# Fitting a nanobody to a Cellulomonas acyl carrier protein

How can a binder cover a greasy patch while accommodating the charges around it? This site on a Cellulomonas acyl carrier protein poses that problem: its helices and loops present leucine, isoleucine, valine and tyrosine beside arginines and acidic residues.

Target sequence: MTAQDVTRHGPGTGPEEIRAVVLRYLARYVDDVAVLDRERLISDGWLDSLAAIGLVAHLERSFGLEVGDEDLELTNFDSLDAVTALVVRKLAG

Starting nanobody: QVQLQESGGGLVQPGGSLRLSCAASGDFFSIDLTGWYRQAPGHQRELVAVKTRGSATGYTESVKGRFTISRDNARKMVYLQMNSLKPEDTAVYYCNAARDGGLFLREENFAYWGQGTQVTVSS

Computed backbone of the complex, before any changes:
Amino acid sequence: MTAQDVTRHGPGTGPEEIRAVVLRYLARYVDDVAVLDRERLISDGWLDSLAAIGLVAHLERSFGLEVGDEDLELTNFDSLDAVTALVVRKLAG
Amino acid sequence: QVQLQESGGGLVQPGGSLRLSCAASGDFFSIDLTGWYRQAPGHQRELVAVKTRGSATGYTESVKGRFTISRDNARKMVYLQMNSLKPEDTAVYYCNAARDGGLFLREENFAYWGQGTQVTVSS
Repeated sequence: MTAQDVTRHGPGTGPEEIRAVVLRYLARYVDDVAVLDRERLISDGWLDSLAAIGLVAHLERSFGLEVGDEDLELTNFDSLDAVTALVVRKLAG
Repeated sequence: QVQLQESGGGLVQPGGSLRLSCAASGDFFSIDLTGWYRQAPGHQRELVAVKTRGSATGYTESVKGRFTISRDNARKMVYLQMNSLKPEDTAVYYCNAARDGGLFLREENFAYWGQGTQVTVSS
């Protein structure tokens, strides 16, 4: 962890790699991937808050983590960057 | 593969409670999502509640605060506790499951379905 001092936590699990995994998953479900660059995905109705549960299931399987009730806050799911940050925090432990 | 069987439906007065049970057999631990759908006469099936392997749960707005989904992995059971029941909750309730429910929890992503249990809320 040197030249990328704020982004990596180990092989295949750095923030950029995590973001790419999340983006690739979400891209399967939209016609225009530019939608995924929005900052208020759930707040502005681009994603249903109920639909985010499918995303949680994917994150749990893909990264071997568990998303608890304390993590189920809108701010954690309202953008691709927010989801990425949540995963980084959960993997750090 | 996974087989699902619902039980616990019945006739109940408005304001009453019911607990639906869903017994799973087969490879229950391969399932990422478990949930409940319901279908009222003349309507399409709609998602009611969904739960991940972990703690995450989701509910359609009309039941939020009244219904609670839970999952007992050791017993391979999924439950739906329904409180403060209203006539509009009358429907056939289906337990379902998916390995990957997709982003929008679309019906076609749930590969496993029970046969349904009738809930009738009537005075």

Every structure and binding effect here is computed, so however believable, none is a measurement. Numbering runs sequentially along each chain and follows no antibody scheme.

Initially, the binder's CDR1 loop places Leu33 against target Ala57 and forms a salt bridge from Asp32 to target Arg61. CDR2 lies along the target's Ile53, Val56, Gly68 and Leu72, while CDR3 reaches its Tyr29 and Leu50. Each variant is made from the running best and compared with it, beginning with this design.

## D32Y, S55T and G58R

Is the variant with D32Y, S55T and G58R a stronger binder? No, it is predicted to be weaker. The mutations remove the salt bridge to target Arg61, add a branch beside target Gly68 and put a charge near the target's nonpolar Leu50 and Ile53. No reliable pose emerges, and any of them could be responsible.

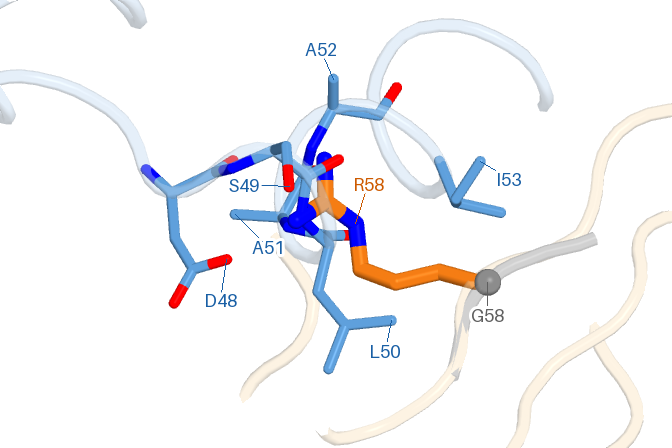
G58R, laid onto the earlier design's pose near target Leu50 and Ile53, with the old side chain gray, the new one orange and target residues blue. These views use one predicted model apiece and draw its polar contacts as dashes; the discussion ignores those that don't recur across predictions.

## G58I and D100Y

Is there any binding penalty from G58I and D100Y? None; the prediction is a gain, and this becomes the running best. Binder Gly58 only grazes the target, whereas isoleucine rests on its Ser49, Leu50 and Ile53. At binder position 100, a faint contact with target Tyr25 becomes packing against Tyr25 and His58, with a hydrogen bond to the histidine. Both mutations plausibly fill unused space, but their contributions cannot be separated.

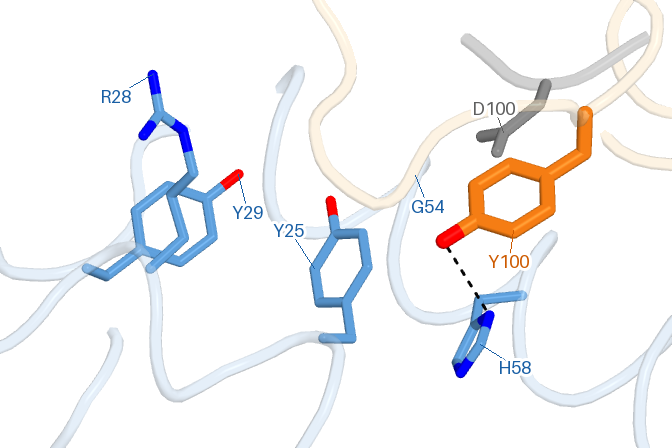
D100Y beside target Tyr25 and His58.

## G54Y

Should we worry that G54Y might wreck binding? Yes, binding is predicted to worsen. The binder's glycine makes a backbone hydrogen bond to target Glu60, while tyrosine instead lies against Glu60 and Glu66. Neighboring binder Arg53 also loses its backbone bond to Glu60, and binder Asp32 stops packing on target Arg61. In this setting, the new contacts may not repay those losses.

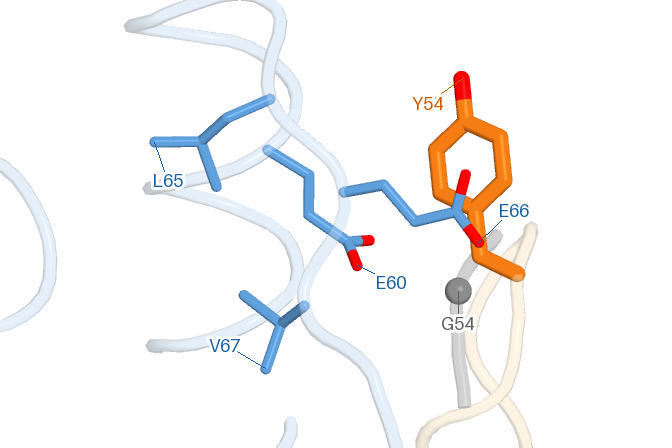
G54Y beside target Glu60 and Glu66.

## Y100V

Does Y100V make a stronger binder? No, it is expected to bind about as well, so Tyr100 stays. Valine gives up the contact with target Tyr25 and the hydrogen bond to His58, but packs against the target's Ala57 and His58. Nonpolar contact may therefore be enough here.

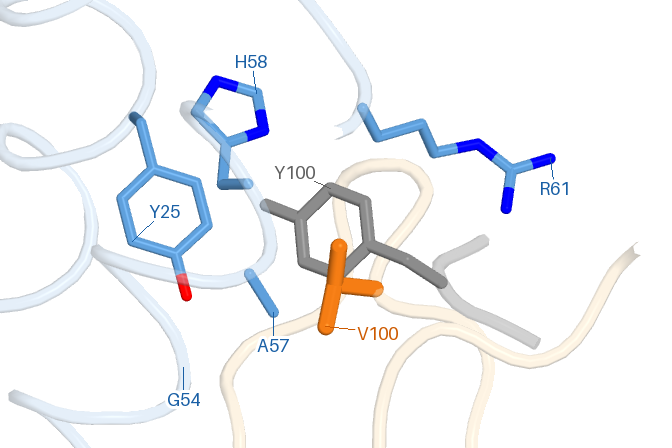
Y100V near target Tyr25, Ala57 and His58.

## D32S

Does D32S carry a binding penalty? Yes, a large predicted one. Binder Asp32 both packs against target Arg61 and pairs with its charge. Serine is shorter and neutral, and the variant has no dependable pose, suggesting that this salt bridge anchors the interface.

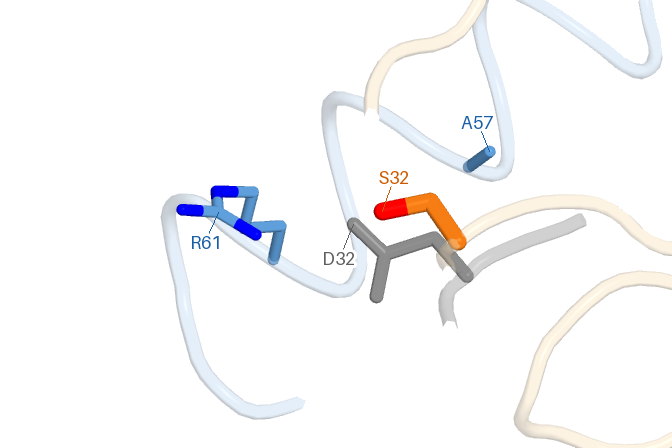
D32S near target Ala57 and Arg61.

## T52A, G54Y and S55D

Are T52A, G54Y and S55D cause for concern? Yes, predicted binding falls sharply, and the binder's placement becomes uncertain. Before mutation, binder Thr52 touches target Ile53, Val56 and Ala57, and binder Gly54 bonds to target Glu60. Binder Ser55 hydrogen-bonds to the backbone of target Val67 and Asp69. An aspartate there might repel Asp69, although this combination cannot establish that.

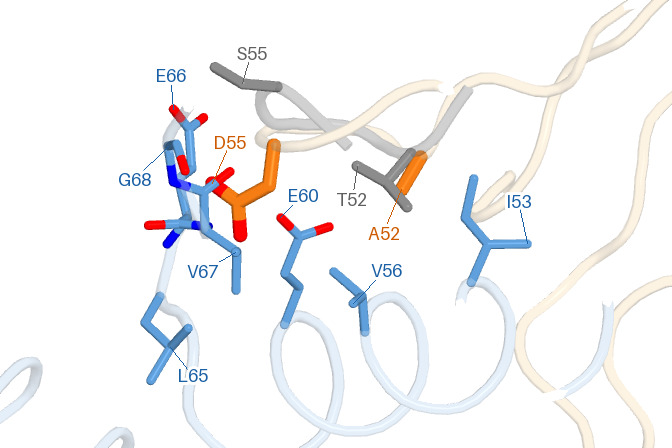
T52A and S55D, laid onto the earlier design's pose near target Ile53, Val56, Val67 and Gly68.

## K51S

Is the K51S variant a stronger binder? No, it is modelled as weaker. Binder Lys51 only brushes target Ile53, and serine makes no lasting contact. Hydrogen bonds from CDR2 to the target's Glu60, Val67 and Asp69 rearrange, and binder Asp32 loses its packing on target Arg61. The lysine may act indirectly, by supporting the loop's shape.

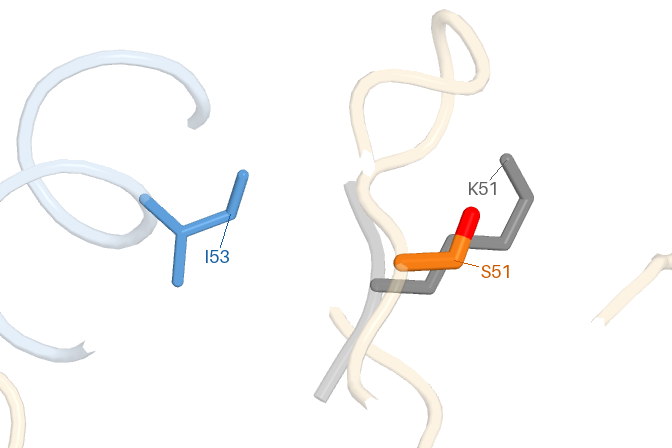
K51S near target Ile53.

## A56V

Is there a binding cost to A56V? Yes, the computed cost is severe, and no convincing pose remains. Binder Ala56 nestles among the target's Ile53, Val56 and Leu72. Valine suits that nonpolar chemistry, but its extra methyl groups probably exceed the available room.

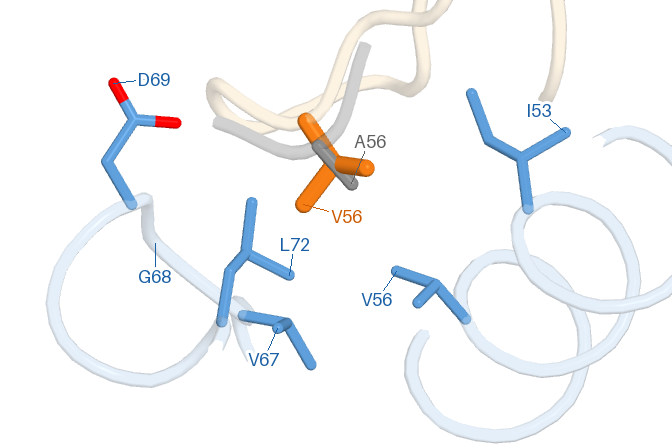
A56V among target Ile53, Val56 and Leu72.

## G54Y, G101P and N109Y

Should we fear for binding with G54Y, G101P and N109Y? No, they are predicted to enhance it greatly, giving a new running best. Binder Tyr54 again trades a backbone bond for packing on target Glu60 and Glu66. At binder position 109, where asparagine has no steady contact, tyrosine hydrogen-bonds to target Tyr25 and packs on Leu50. Neither glycine nor proline at position 101 holds the target, though proline may stiffen CDR3. Since G54Y alone is unfavorable, the gain presumably depends on one or both CDR3 mutations.

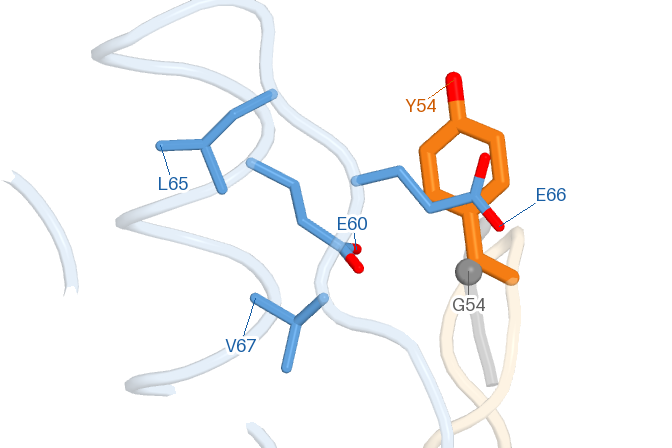
G54Y alongside target Glu60 and Glu66.

## Y54D, S55A and R106E

Do Y54D, S55A and R106E strengthen binding? No, predicted binding is far weaker, with no trustworthy pose. Y54D replaces the ring lying on target Glu60 and Glu66 with a potentially repulsive acid, and S55A removes a hydroxyl beside target Gly68 and Asp69. R106E reverses a charge that sits near target Arg28 and bonds to its backbone. That could relieve repulsion, but any benefit is hidden in the combination.

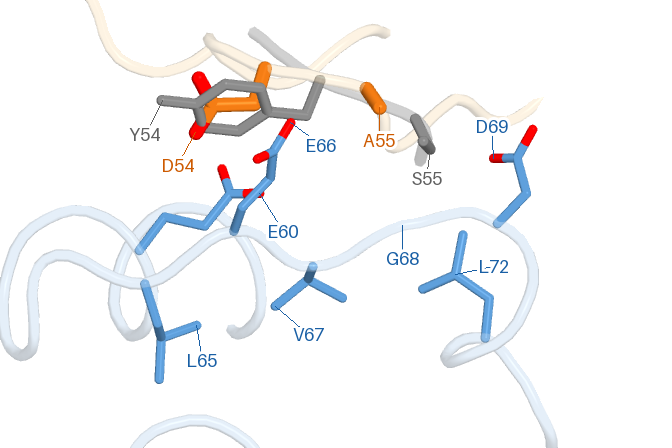
Y54D and S55A near target Glu60, Glu66, Gly68 and Asp69.

## Y54R

Is there any binding penalty from Y54R? Yes, a heavy one in the prediction. Arginine looks complementary to target Glu60 and Glu66, yet exchanging the tyrosine packed against them leaves the pose unresolved. In this background, a ring's shape may matter more than an opposite charge.

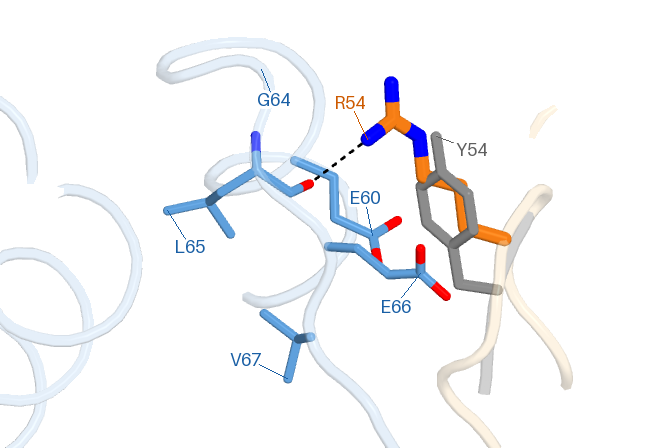
Y54R near target Glu60 and Glu66.

## G102E

Should we worry about G102E? No, it is expected to improve binding, and it joins the running best. Neither glycine nor glutamate at this CDR3 position makes a persistent contact with the target, so the contacts do not explain the gain.

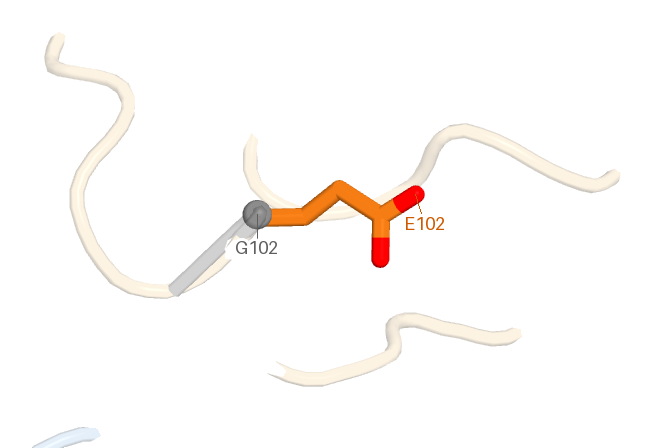
G102E, with no target residue close enough to be drawn.

## L33P, R53Y and Y109A

Is the variant with L33P, R53Y and Y109A a stronger binder? No, it is computed to be much weaker. Binder Tyr53 replaces a like-charge encounter with packing on target Arg61. However, Pro33 keeps little of leucine's contact with target Ala57, and Ala109 gives up the tyrosine's contacts with target Tyr25, Tyr29 and Leu50. Binder Ser55 also leaves target Gly68 and Asp69. Lost packing is a plausible cause, though no single mutation can be blamed.

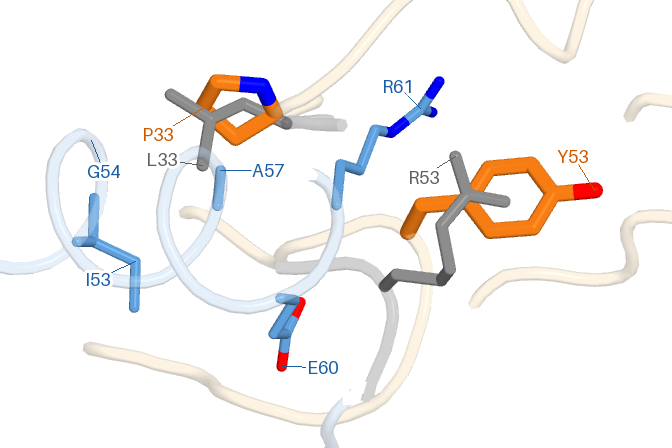
R53Y and L33P near target Ala57 and Arg61.

## T52A

Does T52A come at a cost to binding? No, it brings a predicted benefit and is carried forward. Binder Thr52 touches target Ile53 and Val56; alanine keeps only Ile53, while binder Tyr109 gains contact with target Gly54. A smaller side chain may let the surfaces settle together. The earlier setback involving T52A may thus reflect its companion mutations or its different background.

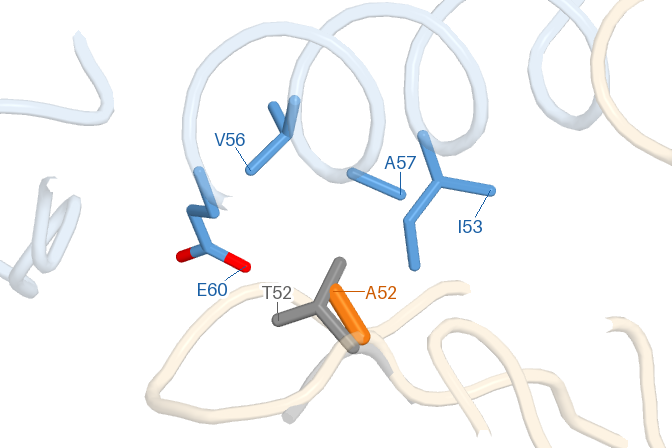
T52A near target Ile53 and Val56.

## Y54S, S55D and Y109S

Might Y54S, S55D and Y109S damage binding? Yes, it is predicted to suffer badly, and the pose becomes unreliable. The binder loses the ring against target Glu60 and Glu66, as well as the ring that meets target Tyr25, Tyr29, Leu50 and Gly54. It also gains an acid beside target Asp69. Each could hurt, but their shares are unknown.

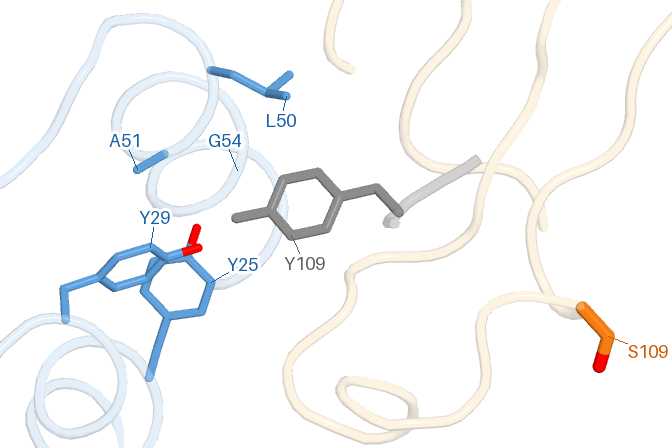
Y109S, laid onto the earlier design's pose near target Tyr25, Tyr29 and Leu50.

## L103M

Does L103M give a stronger binder? No, predicted binding is about the same, so the leucine stays. Binder Leu103 only skims target Arg28, whereas methionine makes a backbone hydrogen bond to it and packs on target Ala57. Added contacts evidently need not bring an advantage.

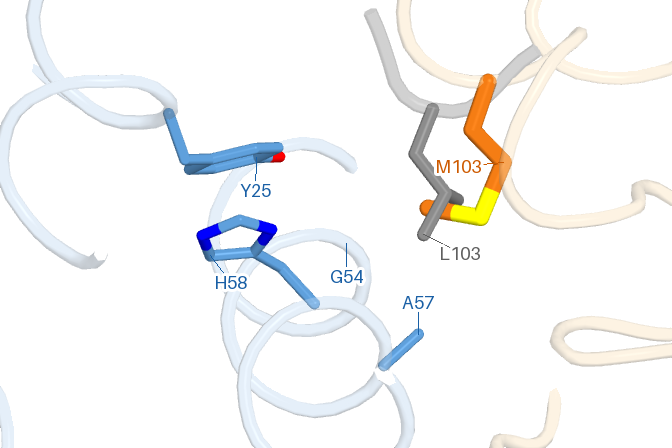
L103M near target Tyr25, Ala57 and His58.

## Y109M

Is there any binding penalty from Y109M? None is predicted, and no bonus either, so Tyr109 remains. Methionine loses the hydrogen bonds to target Tyr25 and Tyr29 and the contact with Gly54, but still packs on target Leu50. Covering that leucine may be this position's main job.

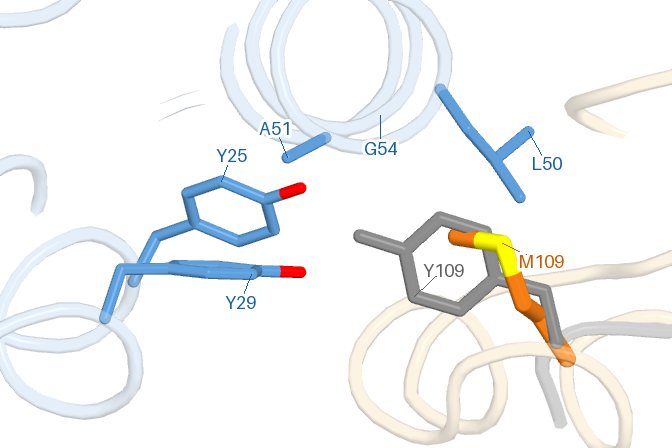
Y109M near target Tyr25, Tyr29 and Leu50.

## R106I

Should R106I worry us? No, it seems to leave predicted binding alone, and it is not adopted. Binder Arg106 now lightly touches target Arg28 and Tyr29. Isoleucine packs on Arg28, while binder Tyr109 slips off target Gly54. These small changes may cancel, or simply matter little.

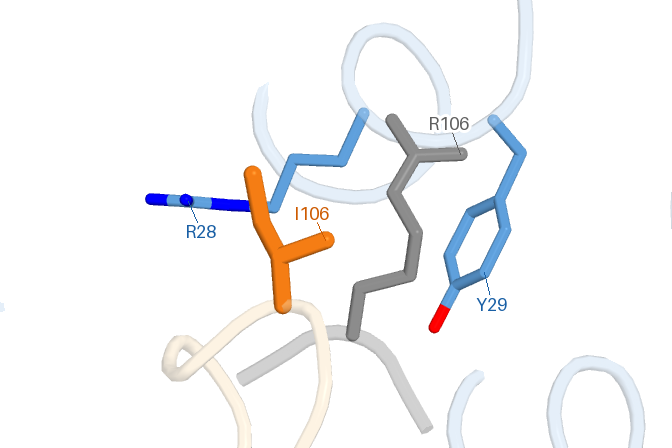
R106I near target Arg28 and Tyr29.

## What the target wants from a binder

The best design carries T52A, G54Y, G58I, D100Y, G101P, G102E and N109Y. It has a confidently modelled interface and is predicted to bind far better than the starting nanobody.

Final nanobody: QVQLQESGGGLVQPGGSLRLSCAASGDFFSIDLTGWYRQAPGHQRELVAVKARYSATIYTESVKGRFTISRDNARKMVYLQMNSLKPEDTAVYYCNAARYPELFLREEYFAYWGQGTQVTVSS

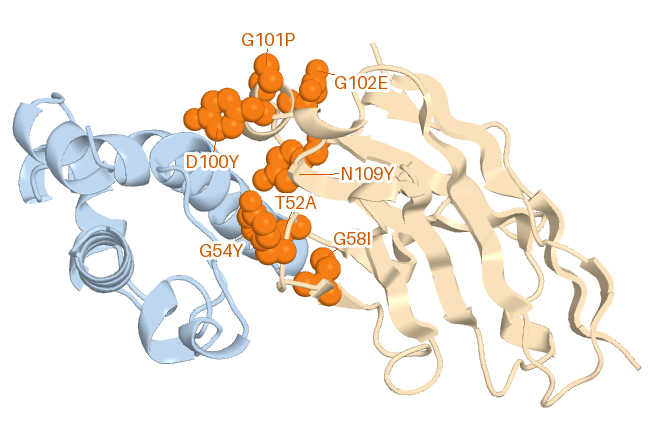
The whole final complex, with the target pale blue, the binder pale orange and side chains that differ from the start as orange spheres.

The predictions favor closely fitted nonpolar side chains around the target's Leu50, Ile53, Val56 and Leu72. Binder positions 52 and 56 do best small, as alanine, while Leu33, Val50 and Ile58 help cover target Ile53. Binder position 109 appears to need enough bulk to reach target Leu50, with tyrosine or methionine serving. At position 100, tyrosine or valine can lie against target His58.

Around this core, the predictions favor binder Asp32 paired with target Arg61, Ser55 beside target Gly68 and Asp69, and Lys51 left in place. Binder Tyr54 suits target Glu60 and Glu66, but is favored only in a design with the altered CDR3. That loop's Pro101 and Glu102 are retained without steady contacts, and only the glutamate has a benefit shown on its own.

The predictions argue against losing the acid at binder position 32, enlarging Ala56 or putting arginine at position 54 merely to match nearby charges. More tentatively, since the evidence comes from combined mutations, they also disfavor acids at positions 54 and 55 and small side chains at position 109.